The target is the UPF0237 protein HMPREF1862_00231 from Varibaculum, or possibly one domain of it: MKKPGSRNREIAGKERKLKHVKAIMTVTGIDHTGIIAAVSQALAQNQVNITNVSQTLMDEYFTMIMQLEFDENQIGLAQVQVAMAPVEEAERLVIKVQAEELFNAMHKL

The starting design is a 92-residue minibinder: SKPYSPSEIERILEKFQNAIVEKVEKFARNGFSINDEFEPLILDTLSEAAELLKRRHPDSFTPETQRFYDSQVRKLEEVLIEAAEERKKLNQ

Backbone model:
């Protein structure tokens, strides 16, 4: 016989699939082989989708601006920044990220 | 390995600023919110490039190069203000 009271878990799963956050990430540093691969791999490992990329390379100087999408129920903005920290250190980059969700929180106040 | 001239530094900064402006304008046209929280992020992209150039070519960052950089920052700030104004119109 099944125990009573074990019914409340299915609704949370549906809402998680519907919460995609848009964000902008910037990458700056000295160019070298594998920057884009390292950044993209870390994003993919954290279930962050890259929807647009614009890079500029002038001689050895590199900048990149990316548009990201991710499920807030899977990873939050702060955790995306933390996930990029090993990439920043290993590749000697400055990586910063900001999400549109911050605007929504301010708007509700 | 050879040092960049001040004019080479300015050209690199201008190219980066132009690329950033194009991306911001594309975001604004596509309805992505450009707001006060994004402005520091976007400006920092240009400032980090300038700091890298300054560290690697310290003798080439003259007062004239600094004034040029400041003008690029102001142009980018104007674009960000316009993008934020376009967002407000879409939210009416």
């Amino acid at each position: 016989m099944k125990k009573p009271g074990s019914r409340n878990r299915e609704i949370a799963g549906k809402e998680r699939k519907l919460k995609h956050v848009k964000a902008i990430m910037t990458v700056t540093g000295i160019d070298h082989t594998g920057i884009i691969a390292a950044v993209s791999q870390a994003l993919a490992q954290n279930q962050v989708n890259i929807t647009n990329v614009s890079q500029t390379l002038m001689d050895e100087y590199f900048t990149m601006i990316m548009q990201l999408e991710f499920d807030e129920n899977q990873i939050g903005l702060a955790q995306v920044q933390v996930a990029m920290a090993p990439v920043e250190e290993a590749e000697r980059l400055v990586i910063k990220v900001q999400a549109e969700e911050l605007f929504n929180a301010m708007h509700k106040l | 390995s050879k040092p960049y001239s001040p004019s080479e530094i300015e050209r690199i900064l201008e190219k980066f600023q132009n690329a950033i402006v194009e991306k911001v304008e594309k975001f604004a046209r596509n309805g992505f919110s450009i707001n006060d929280e994004f402005e520091p992020l976007i400006l920092d992209t240009l400032s980090e490039a300038a700091e890298l150039l300054k560290r690697r070519h310290p003798d080439s960052f003259t007062p004239e190069t600094q004034r040029f950089y400041d003008s690029q920052v102001r142009k980018l700030e104007e674009v960000l203000i316009e993008a934020a104004e376009e967002r407000k119109k879409l939210n009416q």

The site is a face of the target's strands, where Ile24, Met58, Tyr61 and Ile65 lie among threonines, with charged residues such as Glu60 and Lys96 nearby. The binder covers it mainly with its first two helices. All structures and binding effects described here are inferred by computation, not observed in experiments.

Each variant is compared with the parent, the best design so far. Substitutions are always in the binder, and the residues they contact belong to the target.

In helix 2, Asp44 forms a salt bridge with target Lys96, and Glu48 rests on Thr28 and Val94. What does Asp44Glu + Glu48Lys do? The variant scores below the parent and has no reliable pose. A positive charge near Lys96 may be repelled, though the longer acid at 44 could also contribute.

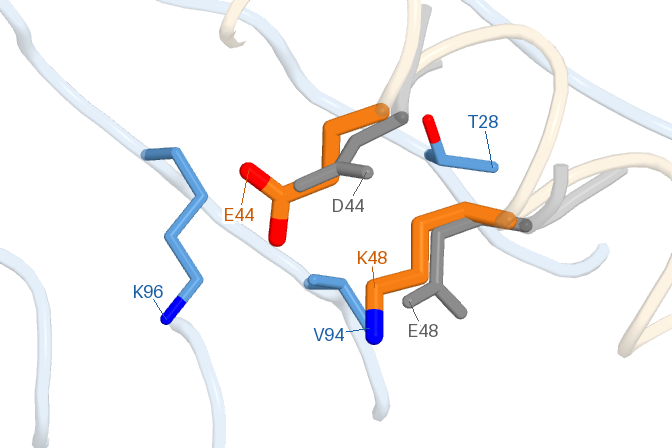
Asp44Glu + Glu48Lys near target Thr28, Val94 and Lys96, with old side chains gray, new ones orange and target residues blue. Only one of the repeated predictions is pictured each time, with dashes for its possible hydrogen bonds; the text follows the consensus of the predictions, so the two can differ.

Ile42 only grazes target Ile24, while Leu52 packs against Gly29, Ile30 and Tyr61. How does Ile42Arg + Leu52Glu fare? It is predicted to weaken binding greatly, and its placement is uncertain. Burying a carboxylate in that nonpolar patch is probably costly, but Arg42 may share the blame.

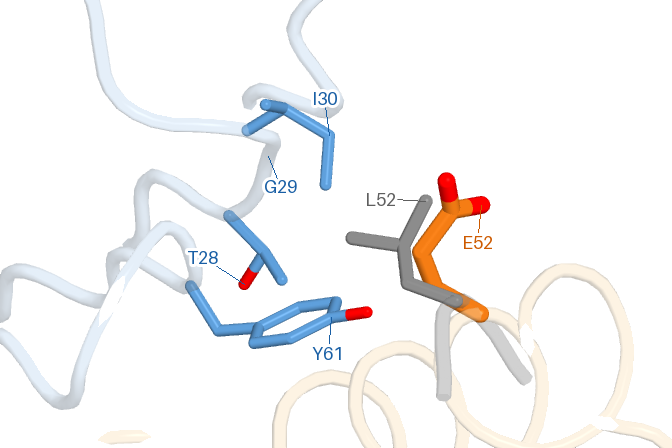
Leu52Glu laid onto the parent's pose, beside target Gly29, Ile30 and Tyr61.

What about Leu41Tyr + Glu48Arg, where Leu41 lies on target Ile24, Thr26, Lys96 and Val97, and Glu48 on Thr28 and Val94? This scores below the parent, with no dependable pose. Position 48 again turns positive near Lys96, although a poorly accommodated tyrosine hydroxyl is another possible cause.

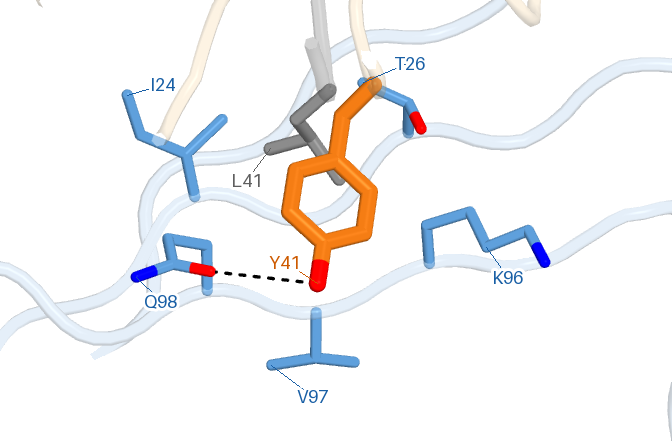
Leu41Tyr among target Ile24, Thr26, Lys96, Val97 and Gln98.

Lys23, in helix 1, hydrogen-bonds to target Asn52 and touches Ser54 and Ile65. What follows from Lys23Ala + Leu41Phe, which also replaces the leucine on Ile24, Thr26, Lys96 and Val97? The pair is predicted to strengthen binding and becomes the parent. Ala23 retains only Ile65. Phe41 keeps the leucine's partners, adds Gln98 and makes a backbone hydrogen bond with Lys96. The ring may cover the strands more fully, but neither substitution is tested alone.

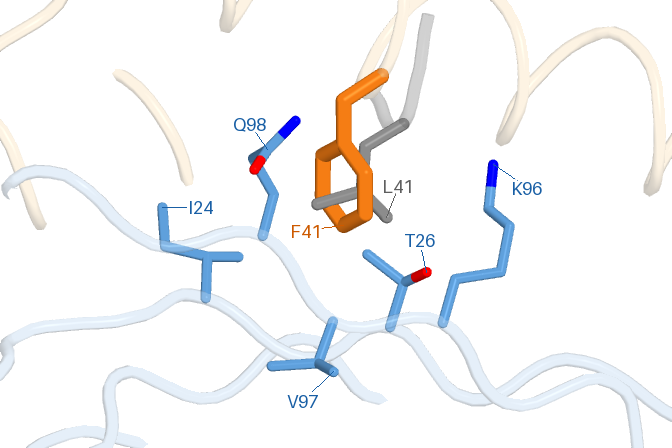
Leu41Phe against target Ile24, Thr26, Lys96, Val97 and Gln98.

Asp44 pairs with target Lys96, Glu48 now touches Val94 and Lys96, and Leu53 touches Tyr61. Where does Asp44Trp + Glu48Lys + Leu53Ile land? It scores far below the parent, and no trustworthy pose emerges. Removing both acids beside Lys96 while adding a positive charge is a plausible cause.

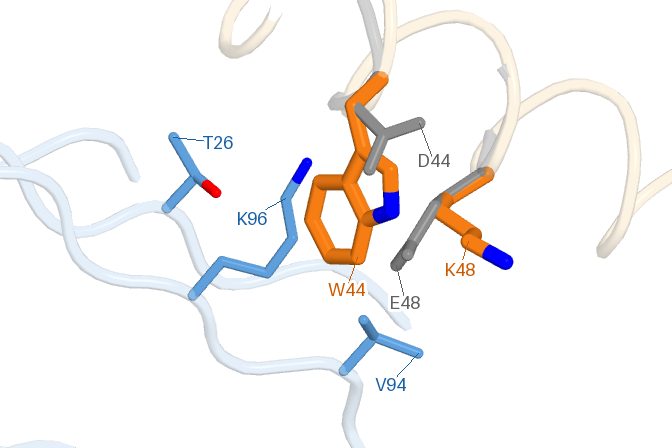
Asp44Trp and Glu48Lys laid onto the parent's pose, near target Thr26, Val94 and Lys96.

Tyr4 hydrogen-bonds to target Asp59 and touches Tyr61; Phe16 contacts Thr28, Met58, Tyr61 and Thr63; Thr45 hydrogen-bonds to Thr26 and Lys96. What is the effect of Tyr4Leu + Phe16His + Thr45Phe? It scores far above the parent and replaces it. Leu4 makes little contact, His16 touches Met58 and hydrogen-bonds to Thr63, and Phe45 spans Thr26, Thr63 and Ile65. Broader packing and a new polar partner for Thr63 may outweigh the lost hydrogen bonds, though the credit cannot be divided.

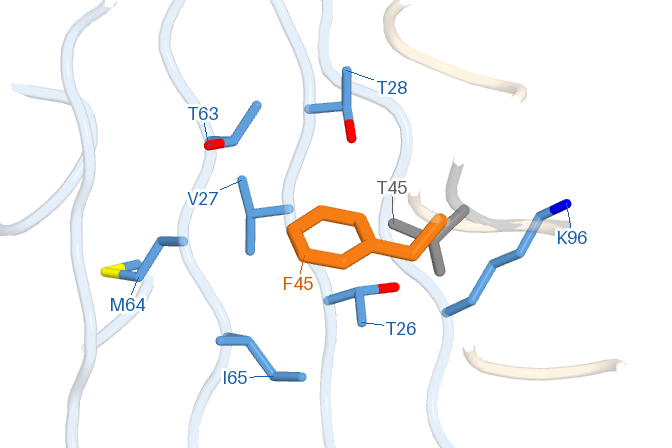
Thr45Phe over target Thr26, Thr63 and Ile65, with Lys96 also drawn.

Phe38 rests on target Phe103, and Phe45 on Thr26, Thr63 and Ile65. How does Phe38Met + Phe45Ser compare? Binding is predicted to weaken sharply. Met38 touches Gln98 instead, and Ser45 reaches only Thr26. The loss of aromatic packing at either position, or both, is the likely reason.

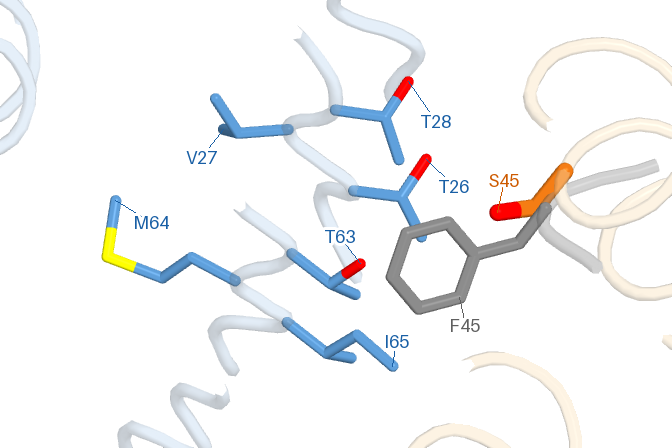
Phe45Ser beside target Thr26, Thr63 and Ile65.

Ala19 touches target Thr56, Phe41 covers Ile24, Thr26 and Lys96 through Gln98, and Arg56 lies on Ile30 and Tyr61 while forming a salt bridge with Glu60. What does Ala19Lys + Phe41Ala + Arg56Ser bring? The variant falls far below the parent. Lys19 still meets Thr56, but Ala41 merely brushes Gln98 and Ser56 hardly reaches Tyr61. Two well-packed side chains shrink at once, probably leaving gaps.

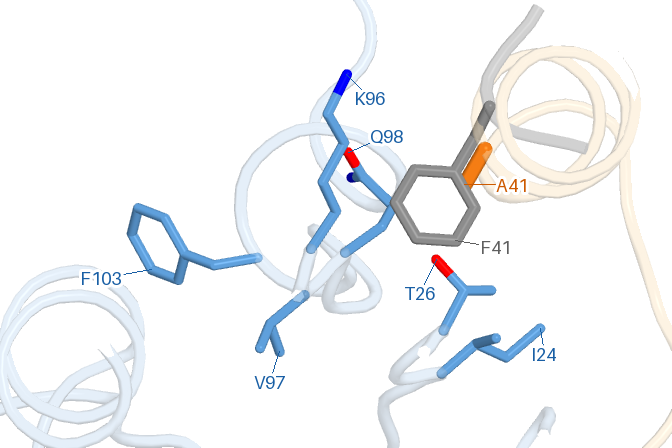
Phe41Ala facing target Ile24, Thr26, Lys96, Gln98 and Phe103.

Gly31, in the loop after helix 1, has only slight contact with target Glu100. What happens with Gly31Asn? It scores about level with the parent, which stays. Asn31 is just as peripheral, so it presumably adds little.

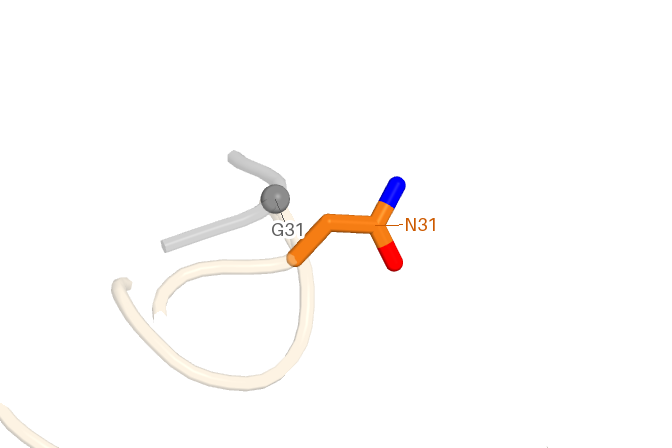
Gly31Asn, with no target residue close enough to be drawn.

The binder's Lys26 leans on target Asn52. What does Lys26Leu do? It is predicted to weaken binding greatly. Leu26 still touches Asn52, so the contacts do not explain the drop. Lysine's charge or hydrogen-bonding ability may matter beside this polar patch.

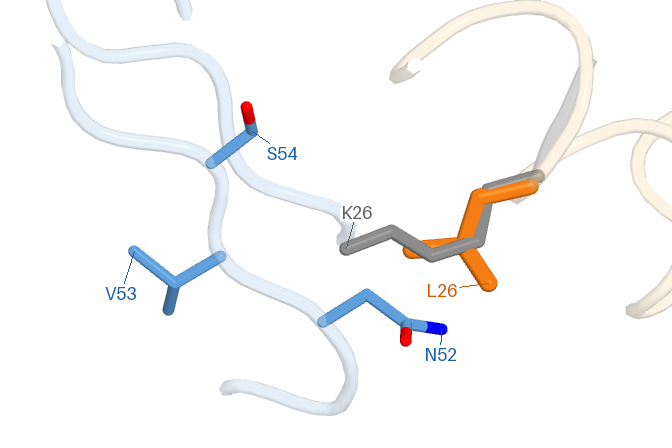
Lys26Leu near target Asn52, Val53 and Ser54.

And Phe41Glu, replacing the ring on target Ile24, Thr26 and Lys96 through Gln98? It scores far below the parent, and the model cannot place it reliably. This lone substitution suggests that position 41 needs nonpolar bulk, for which an acid is no substitute even with Lys96 nearby.

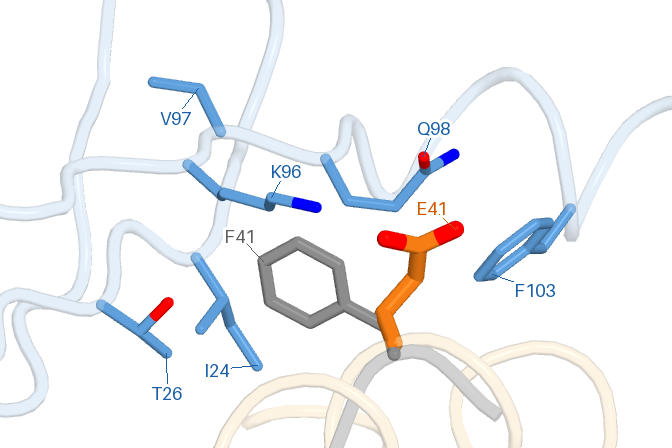
Phe41Glu among target Ile24, Thr26, Lys96, Gln98 and Phe103.

Leu53 touches target Tyr61, and Arg56 contacts Ile30, Tyr61 and Glu60. How does Leu53Ile + Arg56Leu fare? Predicted binding weakens. Both new residues keep the packing partners, but the salt bridge to Glu60 disappears. That is the likeliest cause, although β-branched isoleucine may also suit the helix less well.

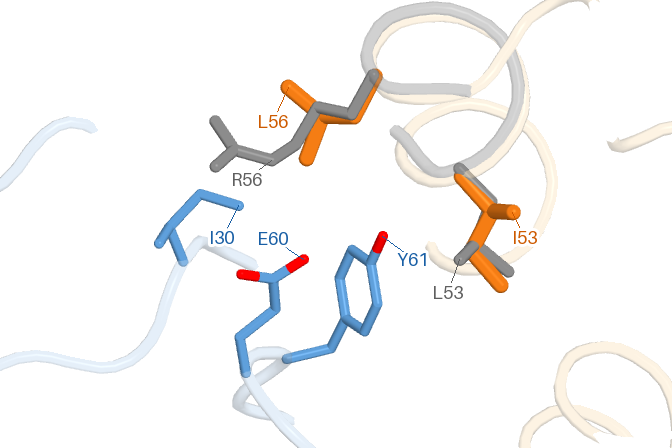
Leu53Ile + Arg56Leu beside target Ile30, Glu60 and Tyr61.

Phe32, in a loop, packs against target Lys22, Ala23, Ile24, Glu100 and Phe103; Lys88, in helix 3, has no lasting contact. What comes of Phe32Asn + Lys88His? It scores below the parent. Asn32 hydrogen-bonds to Gln67 and Glu100, but the binder's Ser33 loses its hold on Glu100, and His88 stays off the interface. The new bonds apparently do not repay the lost aromatic packing.

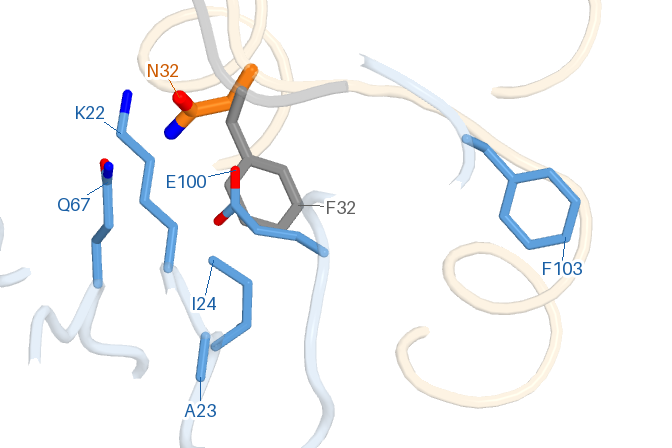
Phe32Asn amid target Lys22, Ile24, Gln67, Glu100 and Phe103.

Ser1 scarcely reaches target Glu60. What does Ser1Gln do? Predicted binding is essentially unchanged, and the parent is kept. Gln1 makes the same marginal contact, as might be expected at a loose chain end.

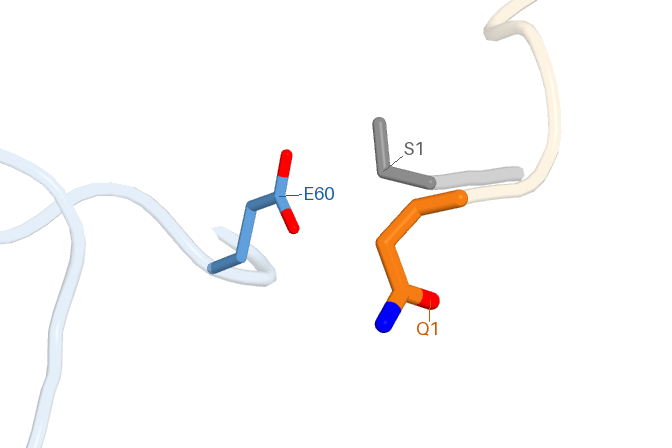
Ser1Gln near target Glu60.

Ala49, in helix 2, only grazes target Thr28. What about Ala49Leu? It is predicted to strengthen binding and becomes the parent. Leu49 reaches Tyr61 and Thr63, probably filling space that alanine leaves open. The binder's His16 also trades its Met58 contact for Thr56 and a hydrogen bond to the Tyr61 backbone.

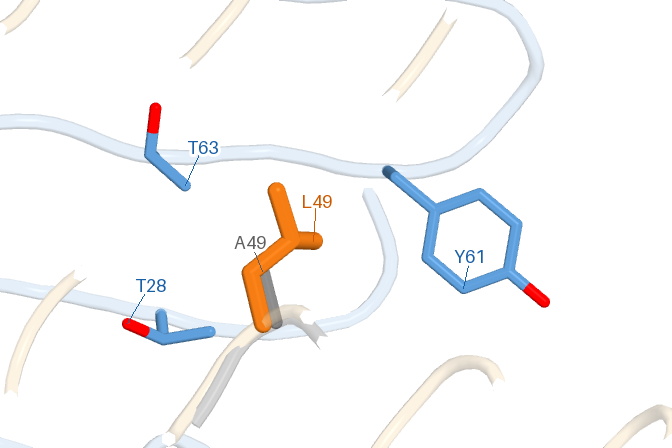
Ala49Leu beside target Thr28, Tyr61 and Thr63.

Gly31 brushes target Lys22 and Glu100, Glu37 rests on Phe103, and Lys88 has no steady partner. Where does Gly31Asn + Glu37Asp + Lys88Ala land? It roughly ties with the parent and is not carried forward. Asp37 exchanges the Phe103 contact for a backbone hydrogen bond with Gln98, perhaps an even trade, while the other two remain peripheral.

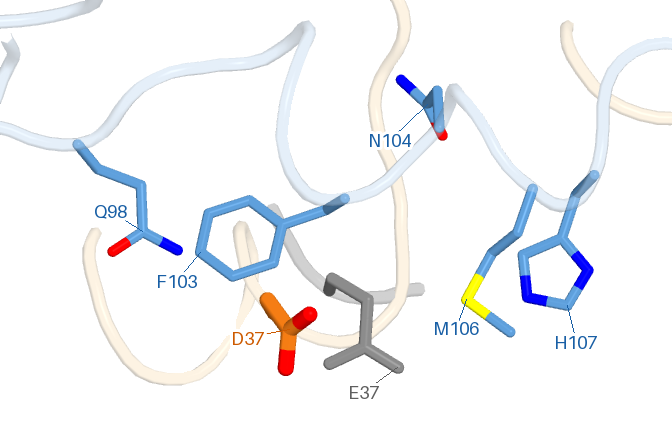
Glu37Asp near target Gln98 and Phe103.

Ala19 sits against target Thr56. How does Ala19Glu compare? The two designs score about the same, so the parent stands. Glu19 keeps that contact, and its charged tip can probably point into solvent.

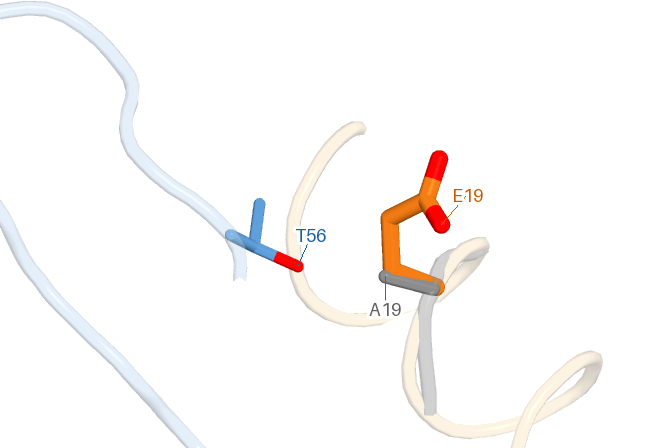
Ala19Glu beside target Thr56.

Ile12 packs against target Met58, Asp59 and Tyr61, while the binder's Phe61 makes no persistent contact. What is the effect of Ile12Val + Phe61Trp? Predicted binding hardly moves, and neither substitution is kept. Val12 retains all three partners and Trp61 gains none, suggesting that a slightly smaller nonpolar residue suffices at 12.

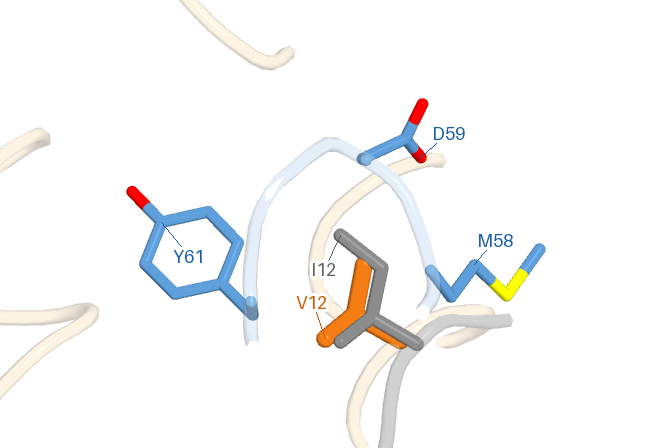
Ile12Val against target Met58, Asp59 and Tyr61.

Lys15 lies along target Thr56 and Met58. What does Lys15His do? It scores on a par with the parent, which remains. His15 keeps both contacts and hydrogen-bonds to Thr56, but the binder's Leu49 loses Thr63 and His16 loses Phe62, so gains and losses may cancel.

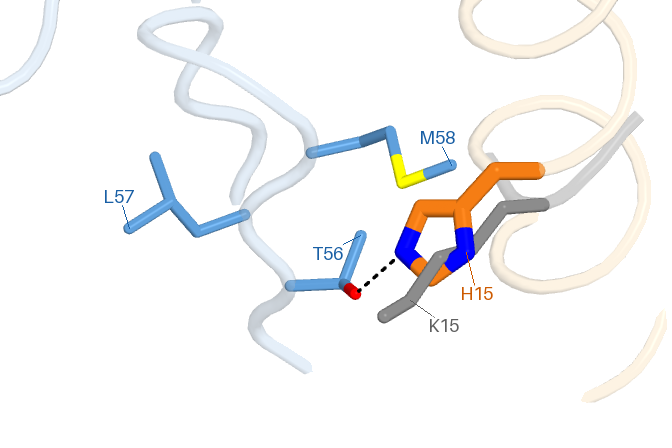
Lys15His beside target Thr56, Leu57 and Met58.

The best design overall carries Tyr4Leu + Phe16His + Lys23Ala + Leu41Phe + Thr45Phe + Ala49Leu, and scores far above the start with a confidently modelled interface: SKPLSPSEIERILEKHQNAIVEAVEKFARNGFSINDEFEPFILDFLSELAELLKRRHPDSFTPETQRFYDSQVRKLEEVLIEAAEERKKLNQ

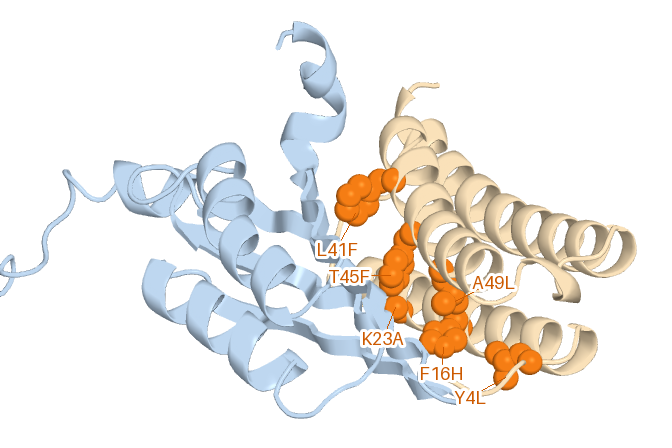
The final complex, with the target pale blue, the binder pale orange and side chains that differ from the start as orange spheres.

For this target, the predictions favor large nonpolar side chains across the strands. Binder Phe41 and Phe45 cover target Ile24, Thr26 and Ile65 between them, with Phe27, Phe32 and Phe38 also gathered around Ile24. Binder Leu49, Leu52 and Leu53 surround target Tyr61. Single substitutions support positions 41 and 49 directly; evidence for the rest comes from combined changes or modelled contacts.

Around this core, the predictions favor matched polar groups: acids at binder 44 and 48 for target Lys96, arginine at 56 for Glu60, histidine at 16 for Thr63, and lysine rather than leucine at 26. Binder positions 1, 12, 15, 19 and 31 tolerate the changes tried, with no clear gain. The predictions argue against shrinking the aromatic side chains at 32, 41 and 45, burying an acid at 41 or 52, and placing a positive charge at 48.